# Minibinder contacts on a Comamonas DUF3293 domain

The binder covered a surface of the DUF3293 domain-containing protein from Comamonas where a short helix meets neighboring strands and loops. The direction of every change in binding was a computed prediction, as were the structures, and none was confirmed by measurement.

Target sequence: MRGHLAPTKLGRHTLNLTGMQDTQLPSSLQQAYHRAEYRVHDQSGLDWRLQVDRLQPLLLTHYSAHQVDCASFLTACNPRGQLLSDADNARRMQQLRQTLRVGAWIFSEGQGLDPQGLWPGEASVLIWGMDAPTARAWGEQWEQNAVLWCGADAIPQLLWLR

Starting 74-residue minibinder: MNKNKRISKKDFYRIFKKLFKLYNVPDDDEFEEFLKEYPEGKESITYKTFKILIKTFLEVVEFYKKKKKKKKKK

This is the structural model for those sequences.
């Protein structure tokens, strides 16, 4: 037997071990966020992805390069889950990027994707060095249901804002 | 030089499996699952990508070393 193992074979289901059950969103919506792909557009390499509760080793390499130990994946698109036009979402993302630049944040471009294709992709950013309290505040400012936060262990976790 | 040189995904995966054993990486499939998916949609990698994967592997080894240290500090 393996009592000392932390068998994360089905890590998507074990996220609740971190206390991420503090949300009033419907279960189907919570599952959609857990199954989403959070892609990062790496200008110096190939695109890669973040997945809830799955180790992403490339985070460690990028943490080293940026001299940080965390990152936050955030979108300004579709506030409160309300679909907006492409033009409105582009404007909101431009505003988010400008706010990040004013604050001297380093970020990578990204995109949230529905692997089942039920929702359109959402332009997003991966913000290096943004800690969890700050990520929550920014997600609330941009009226998002959740943000994806990656700590020093390089395992992305959802932070529910609602 | 040979900047166009490519390594098949099968070959680099085999190399990494040997590295896992050599460095005593825990019997955990998460990094192995990452290697199966990256780079997405390609059947070979460039020398540049291979170097990134080696660097990433070394970061993972350091991560597990830190995890072992914290367990001993009980």
């Amino acid at each position: 037997m393996r009592g000392h193992l932390a068998p994360t074979k089905l890590g998507r289901h074990t996220l609740n071990l971190t206390g991420m059950q503090d949300t009033q969103l419907p279960s189907s919506l919570q599952q959609a966020y857990h199954r989403a792909e959070y892609r990062v557009h790496d200008q110096s390499g190939l695109d890669w992805r973040l997945q809830v509760d799955r180790l992403q080793p490339l985070l460690l390499t990028h943490y080293s390069a940026h001299q940080v130990d965390c990152a936050s994946f955030l979108t300004a698109c579709n506030p409160r889950g309300q679909l907006l036009s492409d033009a409105d979402n582009a404007r909101r993302m431009q505003q988010l990027r400008q706010t990040l630049r004013v604050g001297a944040w380093i970020f990578s471009e990204g995109q949230g994707l529905d692997p089942q294709g039920l929702w359109p992709g959402e332009a997003s950013v991966l913000i290096w060095g943004m800690d969890a309290p700050t990520a929550r505040a920014w997600g609330e400012q941009w009226e998002q249901n959740a943000v994806l936060w990656c700590g020093a262990d390089a395992i992305p976790q959802l932070l529910w804002l609602r | 030089m040979n900047k166009n040189k490519r390594i098949s995904k099968k070959d680099f995966y085999r190399i990494f499996k040997k590295l896992f054993k050599l460095y005593n990486v825990p019997d955990d499939d998460e990094f192995e699952e990452f290697l199966k998916e990256y780079p997405e949609g390609k059947e070979s990698i460039t020398y540049k990508t291979f170097k990134i994967l080696i660097k990433t592997f070394l970061e993972v080894v350091e991560f597990y070393k830190k995890k072992k240290k914290k367990k001993k500090k009980k």

The site had a largely nonpolar center, made of target L46, W48, L55, P57, L58 and L60. Target R39, R49 and R54 formed a basic edge, while T61, S64 and D153 offered polar groups elsewhere.

In the starting design, binder F31 and F34 of helix 2 lay against the target helix, and the following loop placed Y38 and P39 by target L46. Binder E37 and E40 paired with the arginines. Helix 3 ran along target P57, L60 and T61 and reached D153. Each variant was compared with its parent, the best design up to that point.

## The acidic loop and helix 3

Under E to D at position 40, the interface was predicted to become weaker. In the parent, this loop glutamate formed a salt bridge with target R39, despite lying near the like charge of binder E37. The variant had no reliable docked arrangement. Aspartate keeps the charge but is one carbon shorter, so reach may have mattered. E40 stayed.

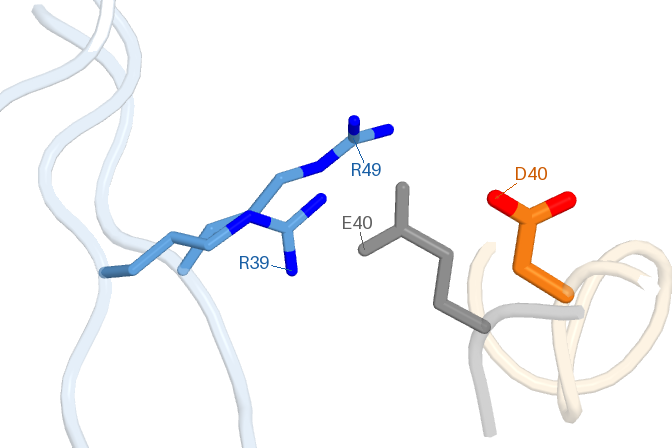
E to D at binder position 40, near target R39 and R49, with the old side chain gray, the new one orange and target residues blue. In every panel, a dashed line is a polar contact in that particular model; the text goes by what most predictions agree on, which may be fewer bonds.

With V to A at position 60 applied, predicted binding was greatly reduced. The valine, on helix 3, only grazed target P57 and L60, yet the alanine variant could not be placed with confidence. Its two extra methyl groups may have sealed the nonpolar center or supported the binder's own packing. Valine was retained.

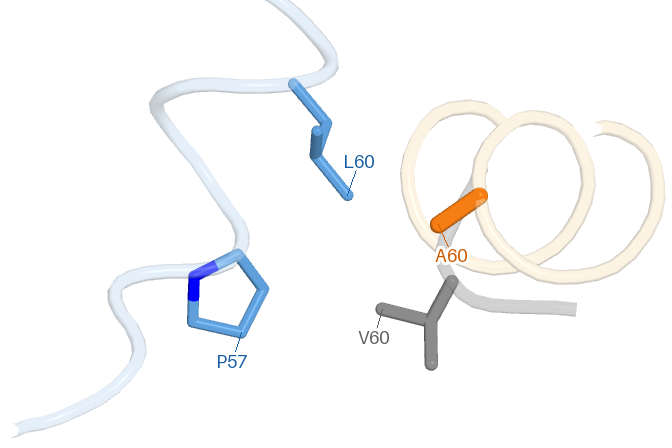
V to A at binder position 60, laid onto the earlier design's pose, with target P57 and L60.

E to H at position 59 was computed to be favorable for binding. The glutamate had packed against target L60 and hydrogen-bonded to S64. Histidine gave up that bond but lay against both L60 and T61. A flat, mostly uncharged ring plausibly suited this partly nonpolar patch better than a carboxylate, which is costly to strip of water. This variant became the parent.

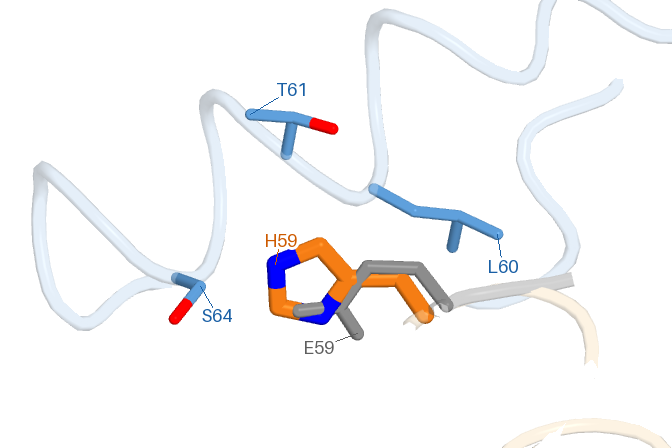
E to H at binder position 59, with target L60, T61 and S64.

## Helix 2 and its flanking loops

Given E to V at position 30, F to W at position 34 and Y to F at position 38, the binder was expected to bind much less strongly. Binder E30 had rested on target L55, F34 on Q56, P57 and L58, and Y38 on W48 and L58. No dependable pose remained. Tryptophan could have crowded the center, and valine favors helices less than glutamate does, but this variant could not separate the causes. It was set aside.

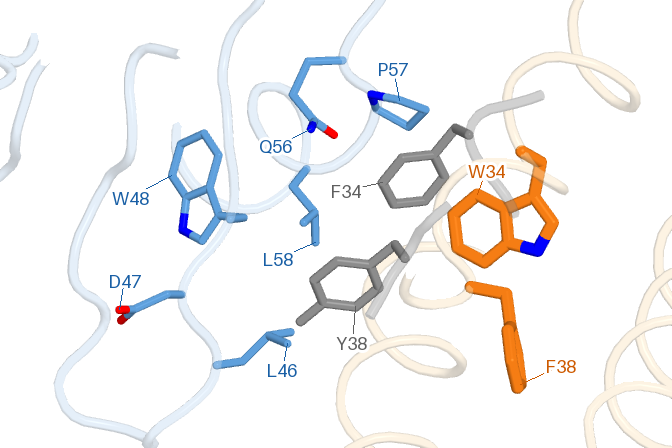
F to W at binder position 34 and Y to F at position 38, with target L46, D47, W48, Q56, P57 and L58.

Relative to the parent, Y to F at position 38 alone strongly disfavored complex formation in the prediction. The ring that had met target W48 and L58 was still present, but the complex no longer settled into a credible arrangement. Losing the hydroxyl was therefore enough for a large setback, even without the mutations at positions 30 and 34. Tyrosine was kept.

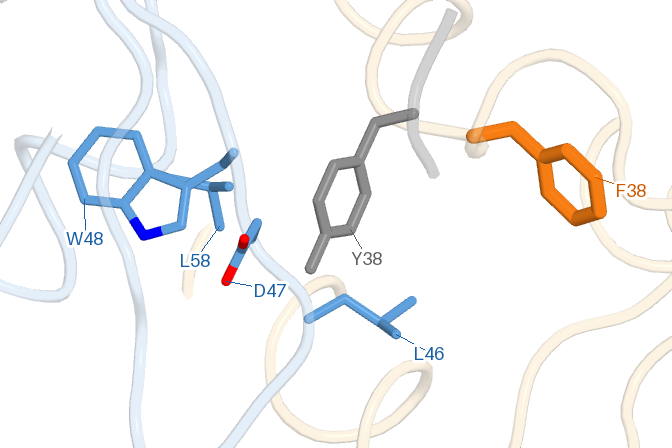
Y to F at binder position 38, laid onto the earlier design's pose, with target L46, D47, W48 and L58.

The combined effect of V to A at position 25, D to K at position 27 and E to D at position 37 was predicted to be favorable. Neither loop position, 25 or 27, had a stable target contact before or after. Binder E37 had bridged to target R49 and R54, whereas D37 paired with R49 and also packed against it. Binder E33 picked up the salt bridge to R54. Giving each arginine its own acid may have helped, although no single mutation could be credited. All three were carried forward.

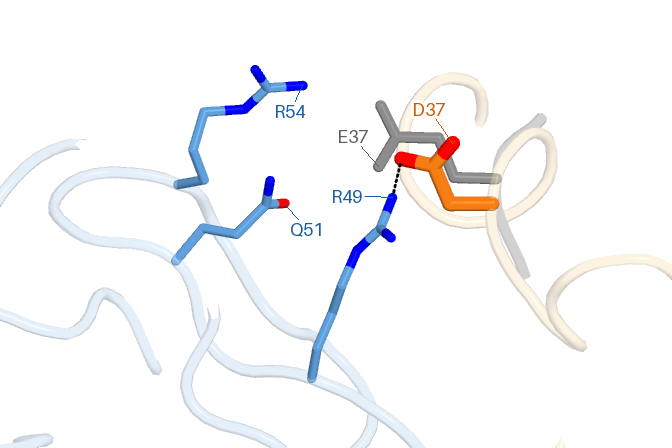
E to D at binder position 37, with target R49, Q51 and R54.

Under Y to F at position 38, made on this new parent, the modelled interface became far weaker. The tyrosine had still been packed on target W48 and L58, and its replacement again left the docking uncertain. The rearranged salt bridges nearby did not make the hydroxyl dispensable, and the parent was unchanged.

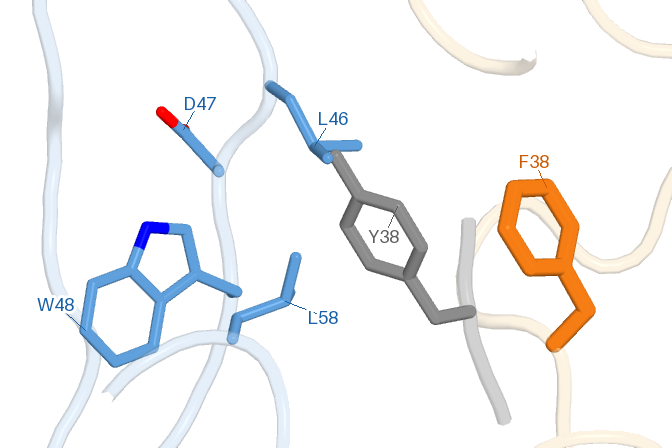
Y to F at binder position 38, with target L46, D47, W48 and L58.

## Polar contacts around the nonpolar center

With F to D at position 31, E to L at position 33 and E to K at position 40, computed binding was sharply reduced. Binder F31 had covered target P57, E33 had paired with R54, and E40 with both R39 and R49. The variant yielded no trustworthy pose. It put a charge in place of a nonpolar contact, removed an acid and introduced a positive charge where the arginines had a partner. Any of these could have hurt, and none was adopted.

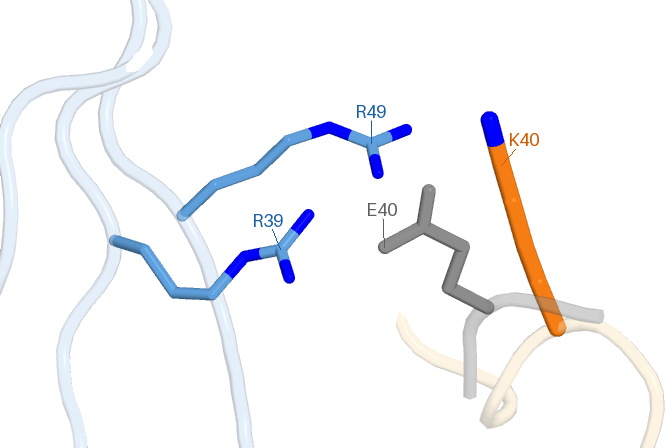
E to K at binder position 40, with target R39 and R49.

E to Q at position 40, K to S at position 55 and T to V at position 56 were together predicted to be very unfavorable. Binder K55 had only brushed target T61, but T56 had packed on P57 and hydrogen-bonded to T61, including through the backbone. Valine has threonine's shape without its hydroxyl, and glutamine cannot reproduce the salt bridges of E40. Either loss might explain why no convincing complex emerged, though neither was tested alone. The parent stood.

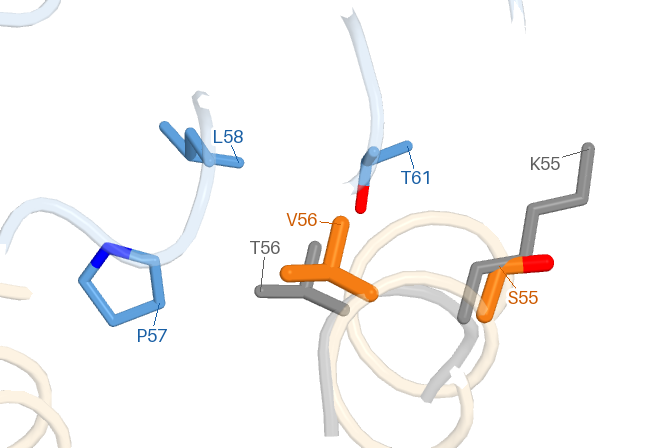
T to V at binder position 56 and K to S at position 55, laid onto the earlier design's pose, with target P57, L58 and T61.

Given K to E at position 55, the binder was predicted to bind more strongly. Where lysine had made only glancing contact with target T61, glutamate packed against it. No new salt bridge appeared. Closer packing may have been responsible, or an acid may have eased repulsion within this lysine-rich binder. The variant became the parent.

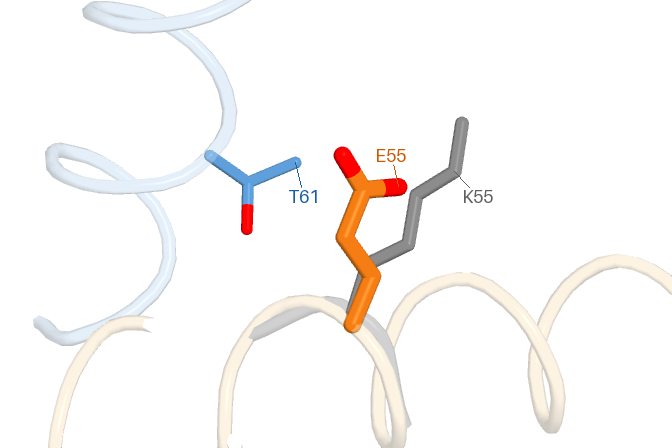
K to E at binder position 55, with target T61.

## Contacts around target L46 and D153

Relative to the parent, P to Y at position 39, K to M at position 42 and F to M at position 63 strongly disfavored the modelled complex. Binder P39 had packed on target L46 and K42 had skimmed it, but neither replacement held a contact. M63 touched target L60 and D153, where phenylalanine had covered A152 and D153. Binder D37 also lost its packing on R49, Y38 its packing on W48, and E40 its bridge to R39. These clustered losses suggested a disturbed loop, perhaps through removal of the rigid proline. The mutations were dropped.

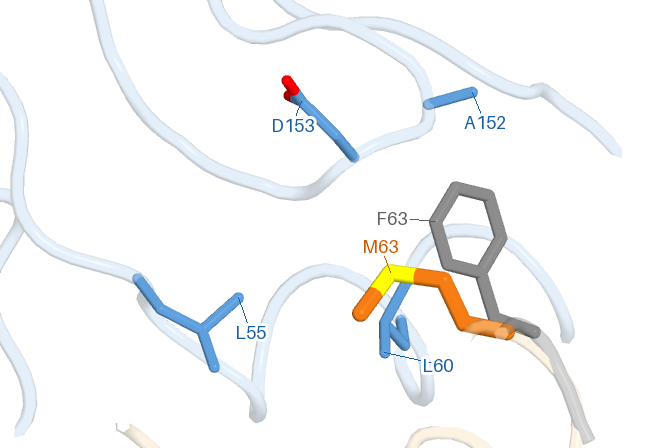
F to M at binder position 63, with target L55, L60, A152 and D153.

The predicted effect of K to N at position 42 was highly unfavorable. The lysine's light touch on target L46 disappeared, as did the packing of binder D37 on R49, V60 on L60 and F63 on A152. Lysine may have helped position the loop in a way the shorter asparagine could not, although one marginal contact hardly explained so large a change. K42 remained.

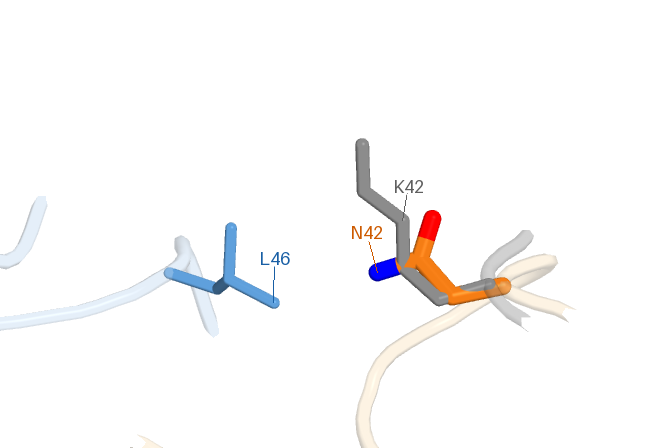
K to N at binder position 42, with target L46.

Under K to Y at position 27, F to I at position 63 and Y to F at position 64, the interface was expected to become much weaker. Binder K27 had lightly touched target L55, and Y64 had grazed L55, D153 and I155. Neither replacement kept a stable contact. I63 packed on target L60 instead of A152 and D153. The binder shifted, with D37 no longer packed on R49 nor Y38 on W48. The original aromatic pair may have anchored this end of helix 3, but position 27 could not be excluded. The variant was not kept.

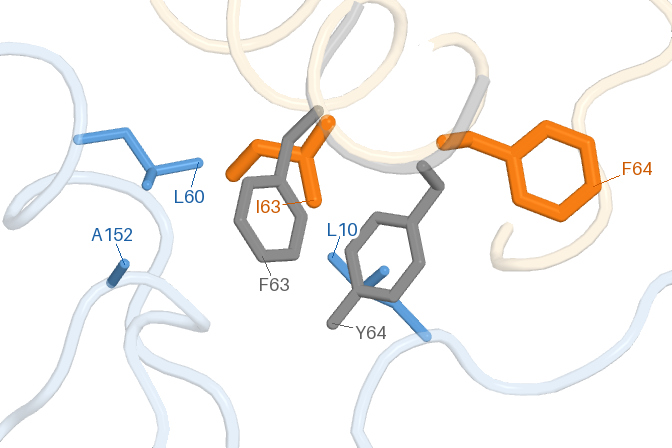
F to I at binder position 63 and Y to F at position 64, with the old binder laid onto the new pose and target L10, L60 and A152 drawn.

With Y to F at position 38 applied to the parent carrying E55, predicted binding was greatly reduced. This time a pose was obtained, but the phenylalanine had no lasting contact where tyrosine had met target W48 and L58. Packing by binder D37, V60 and F63 also receded. No hydrogen bond from the tyrosine to the target had been seen, so its hydroxyl may instead have oriented the ring or stabilized the loop. Y38 stayed.

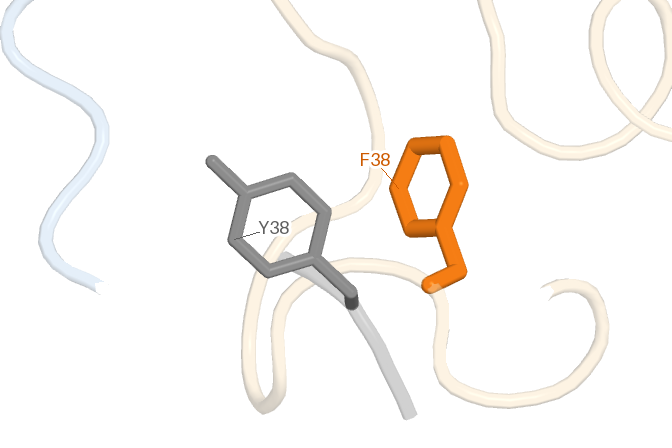
Y to F at binder position 38, with the old binder laid onto the new pose and no target residue near enough to draw.

## Positions outside the contact surface

D to N at position 11 was computed to be strongly unfavorable for binding. Neither side chain, on helix 1, made a persistent target contact. Nevertheless, binder D37 lost packing on target R49, V60 on P57 and F63 on A152, while binder E40 came close to the like charge at position 37. An indirect effect on the fold was possible, but the cause was unclear. Aspartate was retained.

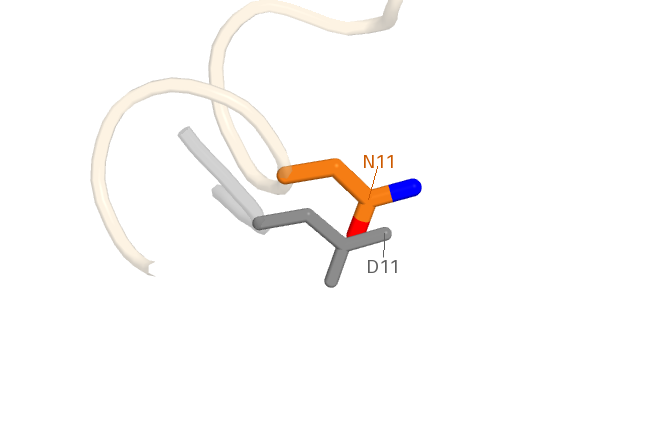
D to N at binder position 11, with no target residue near enough to draw.

Given K to E at position 36, the binder was expected to bind more strongly. This helix 2 position had no stable target contact in either form, so direct contacts did not account for the gain. Extra negative charge beside the acids facing the target's arginines may have improved longer-range attraction. The mutation was kept.

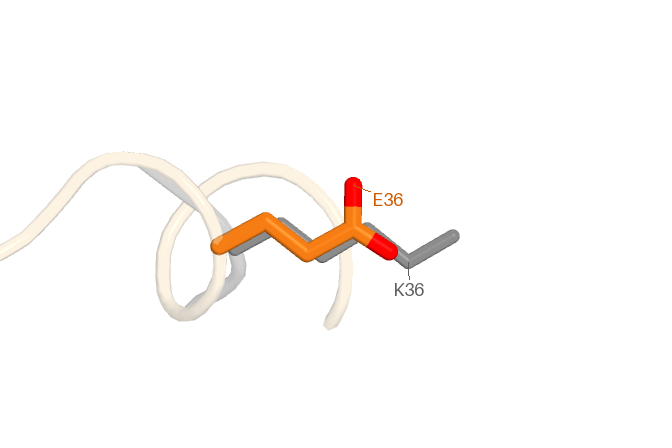
K to E at binder position 36, with no target residue near enough to draw.

## The complex as a whole

That last variant was the best design overall. It carried A25, K27, E36, D37, E55 and H59, had a confidently modelled interface, and was predicted to bind far better than the start.

Final sequence: MNKNKRISKKDFYRIFKKLFKLYNAPKDDEFEEFLEDYPEGKESITYKTFKILIETFLHVVEFYKKKKKKKKKK

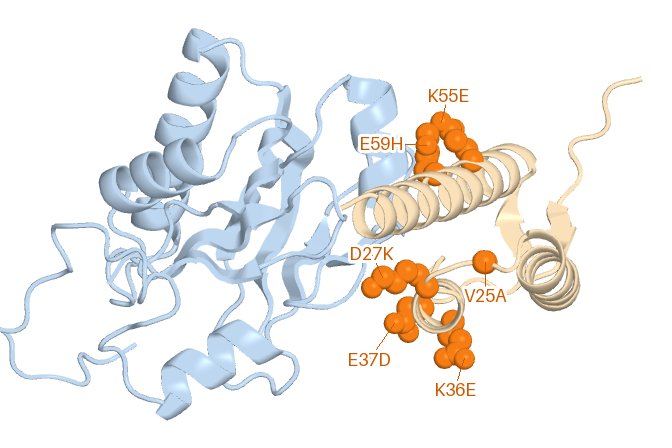
The whole final complex, with the target pale blue, the binder pale orange and side chains that differ from the start as orange spheres.

The predictions favored nonpolar cover over the target's center, supplied by binder F31, F34, Y38, P39 and V60. Tyrosine at 38 had the firmest support, since phenylalanine was much worse in every parent tried. Along the basic edge, the favored design paired binder E33 with target R54, D37 with R49 and E40 with R39.

On helix 3, the predictions preferred histidine at 59 and glutamate at 55, both against target T61, which binder T56 also hydrogen-bonded. Binder F63 and Y64 covered target D153, with Y64 hydrogen-bonding to its backbone, although the need for T56, F63 and Y64 was never tested singly.

The predictions argued against removing the Y38 hydroxyl, shortening E40 or V60, and putting asparagine at 11 or 42. They favored glutamate at 36 and, more generally, caution with substitutions that look conservative or make little contact with the target.